The target is a CRM domain-containing protein from Betaproteobacteria.

Target sequence: MLQLSSAQRSELRAQAHNLNPVVSIAENGLTEAVLKEIDLNLRAHQLIKIRVYGDSRENRIAFYEQICAQLDAAPVQHIGKLLVVFRPAPIEKAAAEAKKSQNSRRPASEPRKTKRAHQG

Starting binder sequence: SLEPDIAFFDYEFDLEALDGFFERIEEIMKRYGAEKLSPKQIEAFERAKKVYKEWMKVKKEGKDKKLEERLEIEIEEALFKFIDLFVEFIEANQ

Nothing here is measured: all structures and effects on binding are computed predictions.

The first candidate carries Phe9Glu, in the binder's first helix, where the phenylalanine only grazes target Arg13 and Gln77. Predicted affinity is lower than for the parent, the best design so far. No reliable binding pose emerges, so the cause is uncertain, but the site may be poorly suited to a charge.

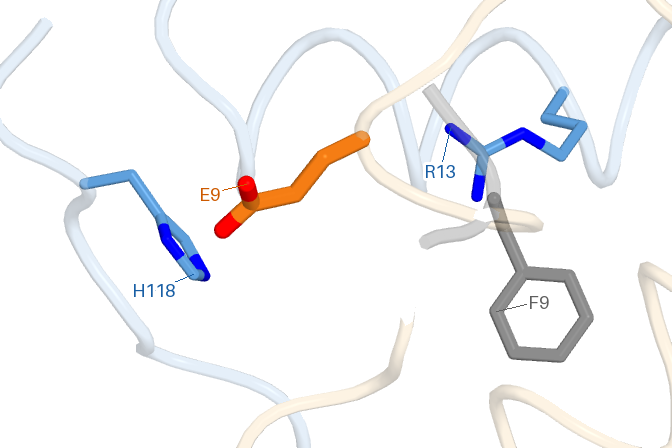
Phe9Glu laid onto the parent's pose near target Arg13 and His118, with the old side chain gray, the new one orange and target residues blue. Here and below, any dashes link polar atoms that lie close in one sampled model; only those that persist from model to model count as bonds in the text.

Glu12Asn and Val87His are tested together. Binder Glu12, in a loop, lies against target Arg57 and His78 and forms a salt bridge with the arginine; Val87, in the binder's fourth helix, brushes target Ser10 and Arg13. The pair scores below the parent. The binder cannot be placed with confidence, and neither mutation can be singled out.

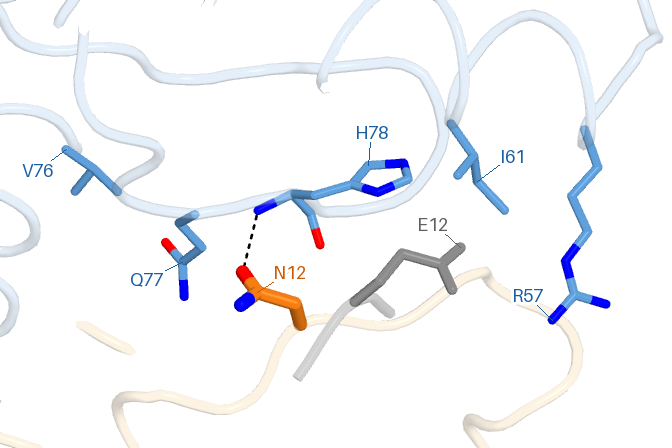
Glu12Asn with target Arg57, Ile61 and His78.

Phe9Lys puts a positive charge in place of the ring that skims target Arg13 and Gln77. It is predicted to destabilize the complex severely, and gives no dependable pose. Since both charges fare badly, the position probably prefers a nonpolar residue, and repulsion from target Arg13 may add to the cost of lysine.

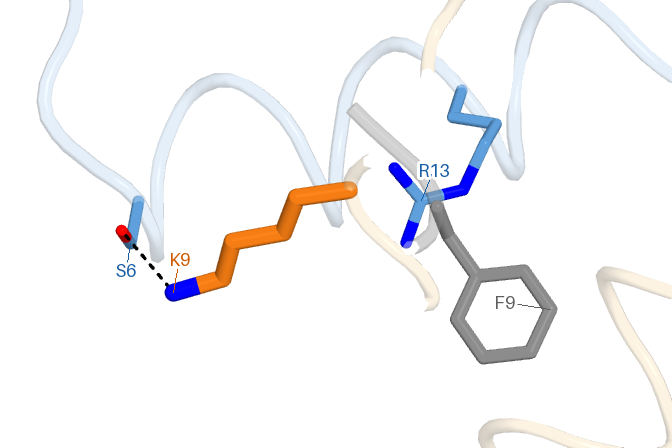
Phe9Lys near target Ser6 and Arg13.

Glu76Pro, Phe80Val and Asp84Gly all alter the fourth helix. The glutamate pairs with target Arg51 and contacts Ile79, Lys81 and Leu82; the phenylalanine rests on target His17, Lys49, Gln77, Ile79, Leu82 and Val84; the aspartate meets target Ala14 and Arg112. Predicted affinity is far lower, with no clear pose. Proline and glycine may weaken the helix while valine leaves the ring's site underfilled, though these effects cannot be separated.

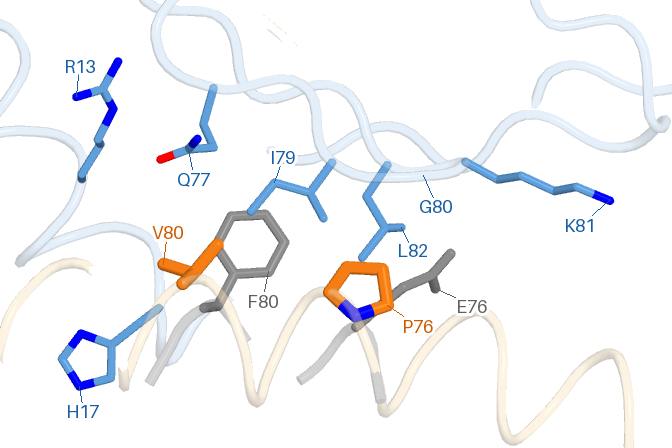
Phe80Val and Glu76Pro with target His17, Gln77, Ile79 and Leu82.

Phe13Thr changes a loop residue that touches target Ile79 and makes backbone-to-backbone hydrogen bonds with target His78 and Gly80. The candidate scores far above the parent and replaces it. Threonine keeps the same contacts, so they do not explain the gain, but they evidently need no aromatic ring.

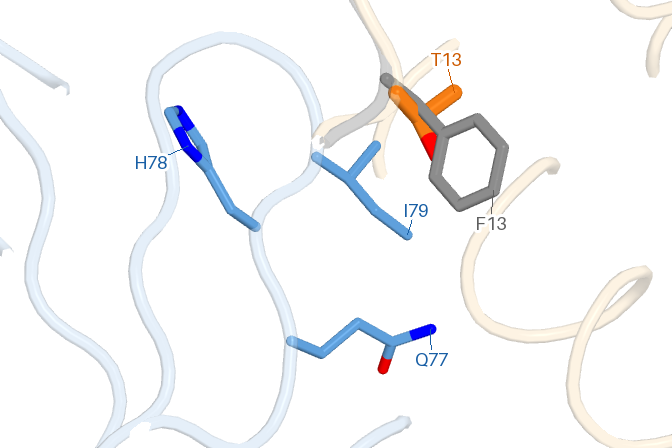
Phe13Thr beside target Gln77, His78 and Ile79.

Asp10Glu lengthens a first-helix side chain that forms salt bridges with target Arg9 and Arg13. The mutation is predicted to be damaging. Glutamate retains only the Arg9 interaction, suggesting that the shorter aspartate holds its charge where both arginines can reach it.

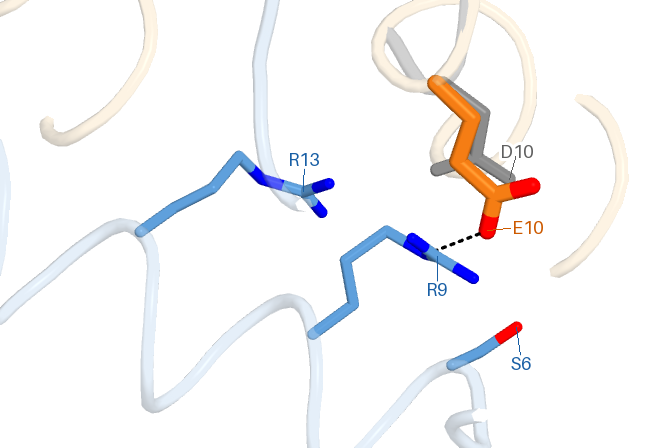
Asp10Glu with target Ser6, Arg9 and Arg13.

Glu76Trp replaces the acid that pairs with target Arg51, lies against target Ile79 and Leu82, and hydrogen-bonds to the target's Lys81 backbone. Predicted affinity is much lower. No trustworthy pose results; a bulky, neutral ring probably fits poorly and cannot supply the salt bridge.

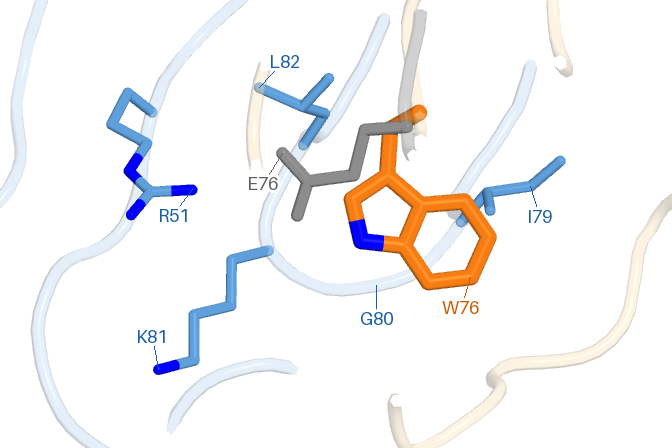
Glu76Trp among target Arg51, Ile79, Lys81 and Leu82.

Glu12Val removes the loop acid beside target Arg57 and His78, while Leu79Ala shortens a fourth-helix residue resting on target Ile79. Together they are predicted to destabilize the complex greatly. The pose is unresolved. Lost hydrophobic contact from the leucine is a plausible cause, but the loop mutation may also contribute.

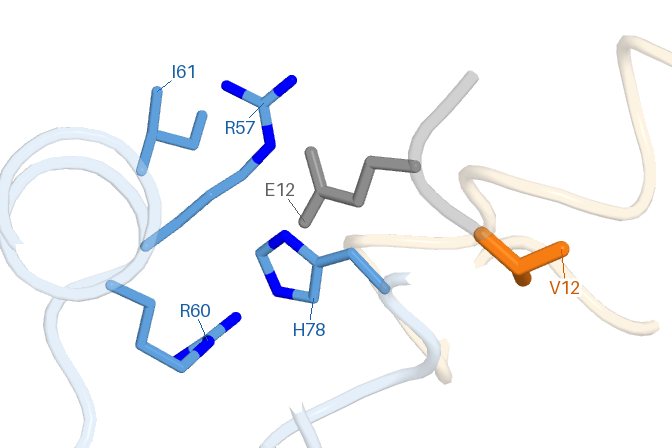
Glu12Val with target Arg57, Arg60, Ile61 and His78.

Ile83Gly removes another fourth-helix side chain that leans on target Ile79. This candidate scores far below the parent. Glycine makes no lasting contact and the binder shifts: its Asp10 gains contacts with target Arg13 and Gln77, but its Glu12 loses packing and its Thr13 loses the backbone bond to target His78. A gap at the interface and a more flexible helix could both be responsible.

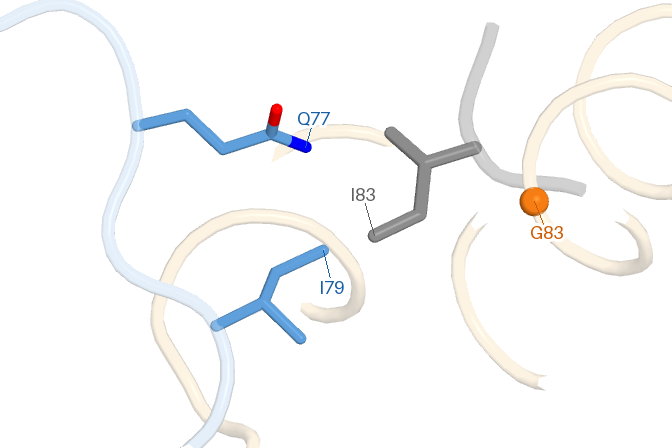
Ile83Gly beside target Gln77 and Ile79.

Glu12Ile is combined with Lys81Tyr. The loop glutamate contacts target Arg57 and His78, whereas the fourth-helix lysine hardly reaches target His17. Predicted affinity is higher, and both mutations pass into the parent. The tyrosine settles against target His17, and the pose shifts so that binder Ile12 takes over from Thr13 the backbone bonds to target His78 and Gly80. Binder Asp10 adds its own backbone bond to target His78. Isoleucine's preference for an extended backbone may favor this pairing, although either mutation could account for the gain.

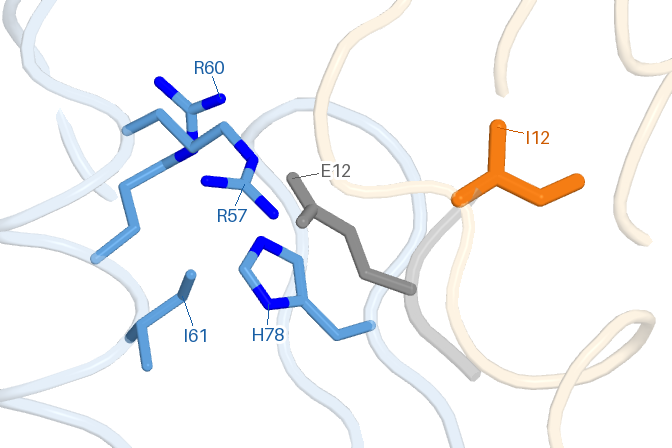
Glu12Ile with target Arg57, Arg60, Ile61 and His78.

Ile12Trp, Leu79Phe and Asp84Tyr introduce aromatic rings at the backbone-paired loop position and at the helix positions touching target Ile79 and Ala14, respectively. The set is predicted to be highly damaging. Phenylalanine still meets target Ile79 and tyrosine reaches target Ala14 and His17, but tryptophan loses the backbone bonds to target His78 and Gly80. The disrupted pairing is probably part of the cost.

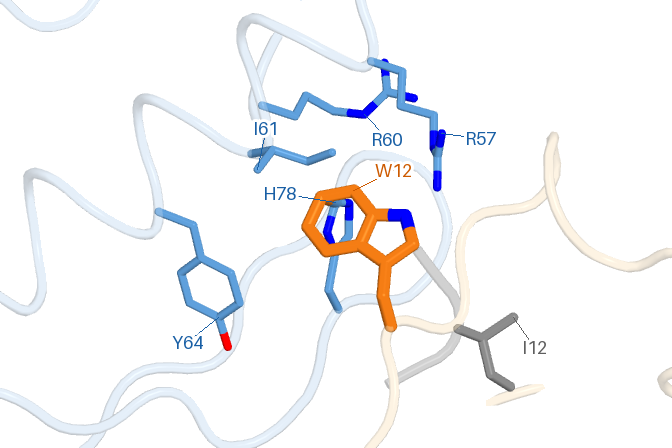
Ile12Trp, with the parent laid onto the new pose, near target Arg57, Tyr64 and His78.

Glu76Gln neutralizes the partner of target Arg51, a residue that also contacts target Gly80, Lys81 and Leu82. It scores below the parent. Glutamine preserves the hydrogen bond to the target's Lys81 backbone and the Leu82 contact, but not the salt bridge. Because the side chains are similar in shape, the charge itself appears to matter.

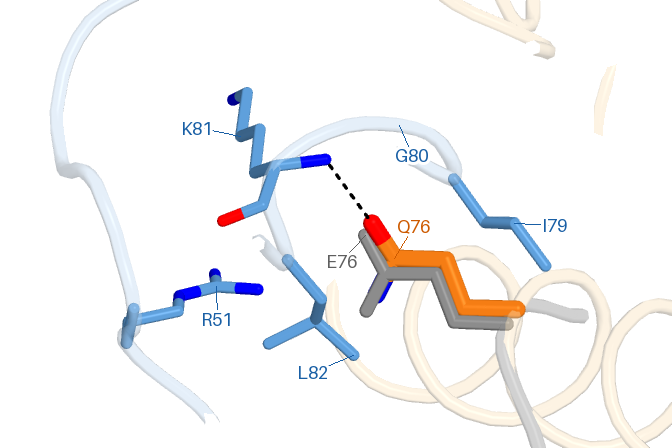
Glu76Gln among target Arg51, Gly80, Lys81 and Leu82.

Ile12Asn alters the residue paired with target His78 and Gly80, and Glu72Tyr replaces a fourth-helix acid salt-bridged to target Lys81. Predicted affinity is far lower. Asparagine makes only glancing contacts, and a backbone bond to target His78 reverts to binder Thr13. Tyrosine lies against target Gly80 and Lys81 without pairing charges. Either the slipped loop or the missing salt bridge could explain the result.

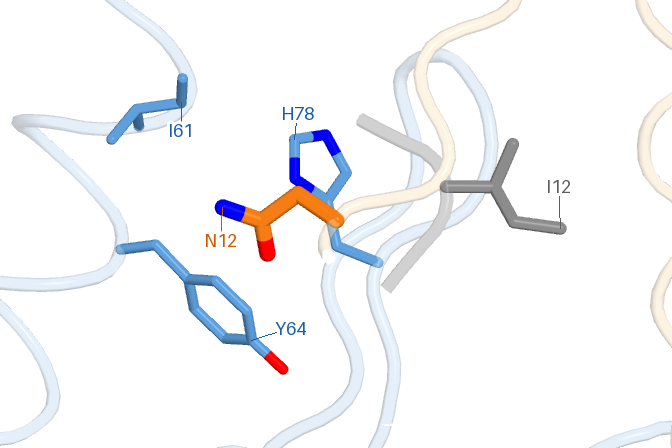
Ile12Asn, with the parent laid onto the new pose, near target Ile61, Tyr64 and His78.

Tyr11Leu, Thr13Asn and Asp14Asn all fall in the binder's loop. The tyrosine touches target His78; the threonine touches it too and hydrogen-bonds to target Arg57 and Arg60; the aspartate just reaches target Arg57. The combination is predicted to destabilize the complex strongly. Leucine finds no stable partner, and although binder Asn13 and Asn14 contact target His78 and Arg57, respectively, the threonine's hydrogen bonds are gone. Their loss may contribute.

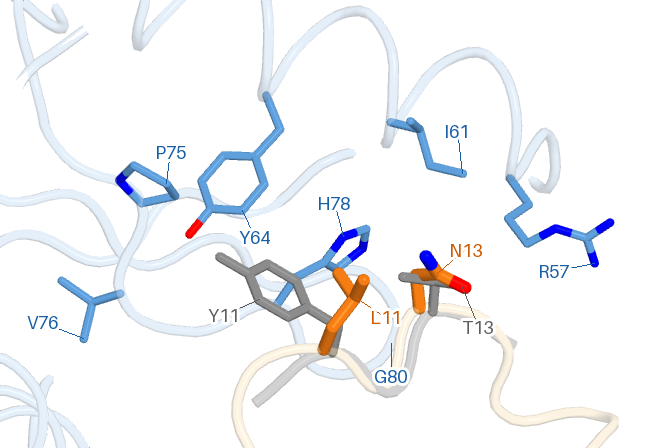
Thr13Asn and Tyr11Leu with target Arg57, Tyr64 and His78.

Ile75Leu changes a fourth-helix residue with no persistent target contact. It is predicted to be tolerated, scoring about level with the parent, which is retained. Leucine also stays clear of the target, as might be expected of a conservative exchange outside the interface.

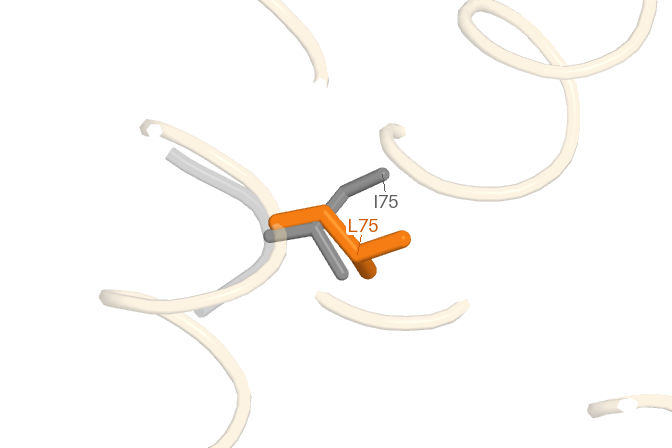
Ile75Leu, with no target residue close enough to draw.

Leu79Phe, now alone, enlarges the side chain that rests on target Ile79. The candidate scores far below the parent. The ring keeps that contact, but binder Asp10, Tyr11 and Val87 lose their packing against target Gln77, His78 and Arg13, respectively. The extra bulk seems to disturb the surrounding fit, and may also have hurt the earlier candidate with three aromatic mutations.

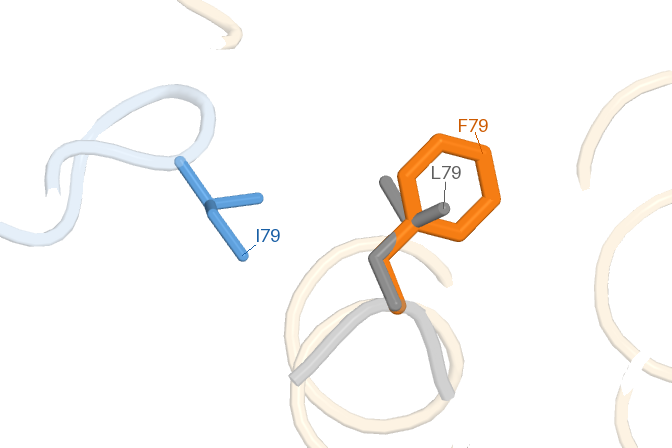
Leu79Phe beside target Ile79.

Phe9Leu, Ile83Thr and Asp84Val come together. In this parent the phenylalanine has no consistent target contact, the isoleucine lightly brushes target Arg13, Gln77 and Ile79, and the aspartate sits against target Ala14. The set is predicted to be advantageous and is carried forward. Binder Leu9 makes a backbone hydrogen bond with target Gln77, binder Thr83 bonds to the same glutamine, and the new valine covers target Arg13, Ala14 and His17. Binder Tyr11 moves from target His78 to Tyr64. Both the hydrogen bonds and the broader packing may help, but no mutation is isolated.

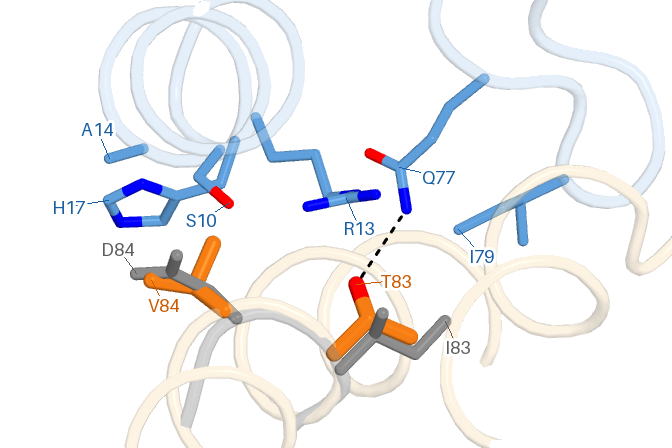
Asp84Val and Ile83Thr with target Arg13, Ala14, His17 and Gln77.

Asp10Thr removes the acid bridging target Arg9 and Arg13, while Val84Glu adds one where the binder's valine covers target Arg13, Ala14 and His17. Predicted affinity is much lower. Threonine keeps the backbone bond to target His78 but neither salt bridge, and glutamate engages only target Ala14, through packing and a hydrogen bond to its backbone. Binder Leu9 also loses its bond to target Gln77. The new acid apparently cannot make up for these losses.

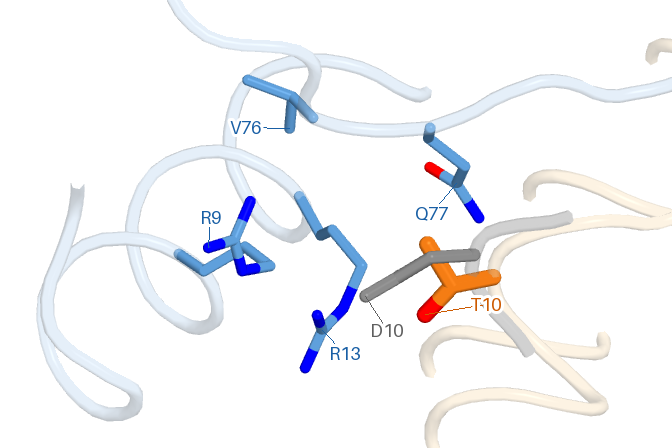
Asp10Thr with target Arg9, Arg13 and Gln77.

Ile73Met and Phe80Leu both lie in the fourth helix. The isoleucine scarcely meets target Arg51, while the phenylalanine spans target His17, Lys49, Gln77, Ile79, Leu82 and Val84. The pair is predicted to destabilize the complex. Methionine now lies against target Arg51, but leucine reaches only target His17 and Ile79, suggesting that the added contact does not offset the loss of the ring.

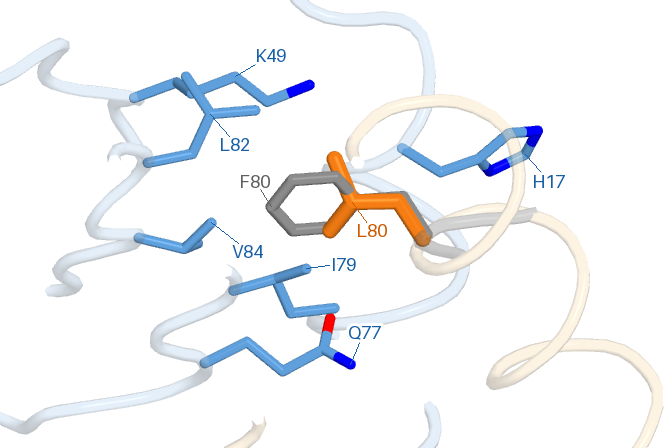
Phe80Leu among target His17, Lys49, Gln77, Ile79, Leu82 and Val84.

The best design overall carries Phe9Leu, Glu12Ile, Phe13Thr, Lys81Tyr, Ile83Thr and Asp84Val. It scores far above the starting binder, and its interface is predicted with confidence.

Final binder sequence: SLEPDIAFLDYITDLEALDGFFERIEEIMKRYGAEKLSPKQIEAFERAKKVYKEWMKVKKEGKDKKLEERLEIEIEEALFYFTVLFVEFIEANQ

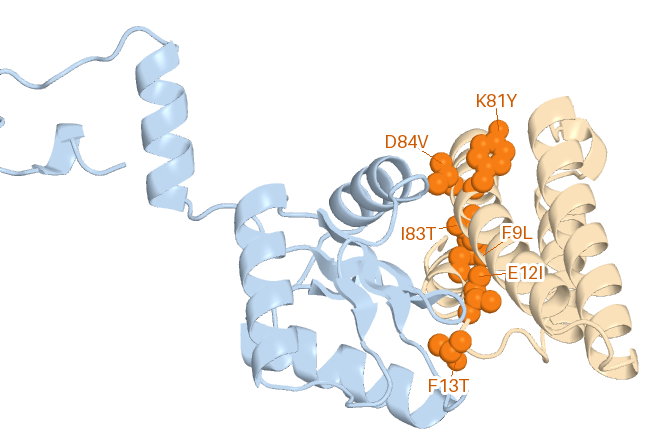
The final complex, with the target pale blue, the binder pale orange and side chains that differ from the start as orange spheres.

The predictions favor a binder that pairs its backbone with the target around His78 and Gly80 and lays a helix over target Ile79. In the pairing segment, they favor a short acid at binder position 10 for target Arg9 and Arg13, and a nonpolar residue at position 9. The best-scoring loop has Tyr11 against target Tyr64, Ile12 supplying backbone bonds, and Thr13 bonding to target Arg57 and Arg60.

On the helix, the preferred binder residues are glutamate at 76 for target Arg51, leucine at 79 for target Ile79, and phenylalanine at 80 for the broad patch between target His17 and Leu82. Around them, binder Glu72 pairs with target Lys81, Tyr81 meets target His17, Thr83 bonds to target Gln77, and Val84 offers a small nonpolar surface to target Ala14. Support for these surrounding residues, and for binder Tyr11, Ile12 and Phe80, comes only from combined mutations.

The predictions argue against a charge at binder position 9, a longer acid at 10, loss of the acid at 76, a bulky ring at 79 and glycine at 83. Candidates that weaken the loop's backbone pairing also fare poorly, even when they gain contacts elsewhere.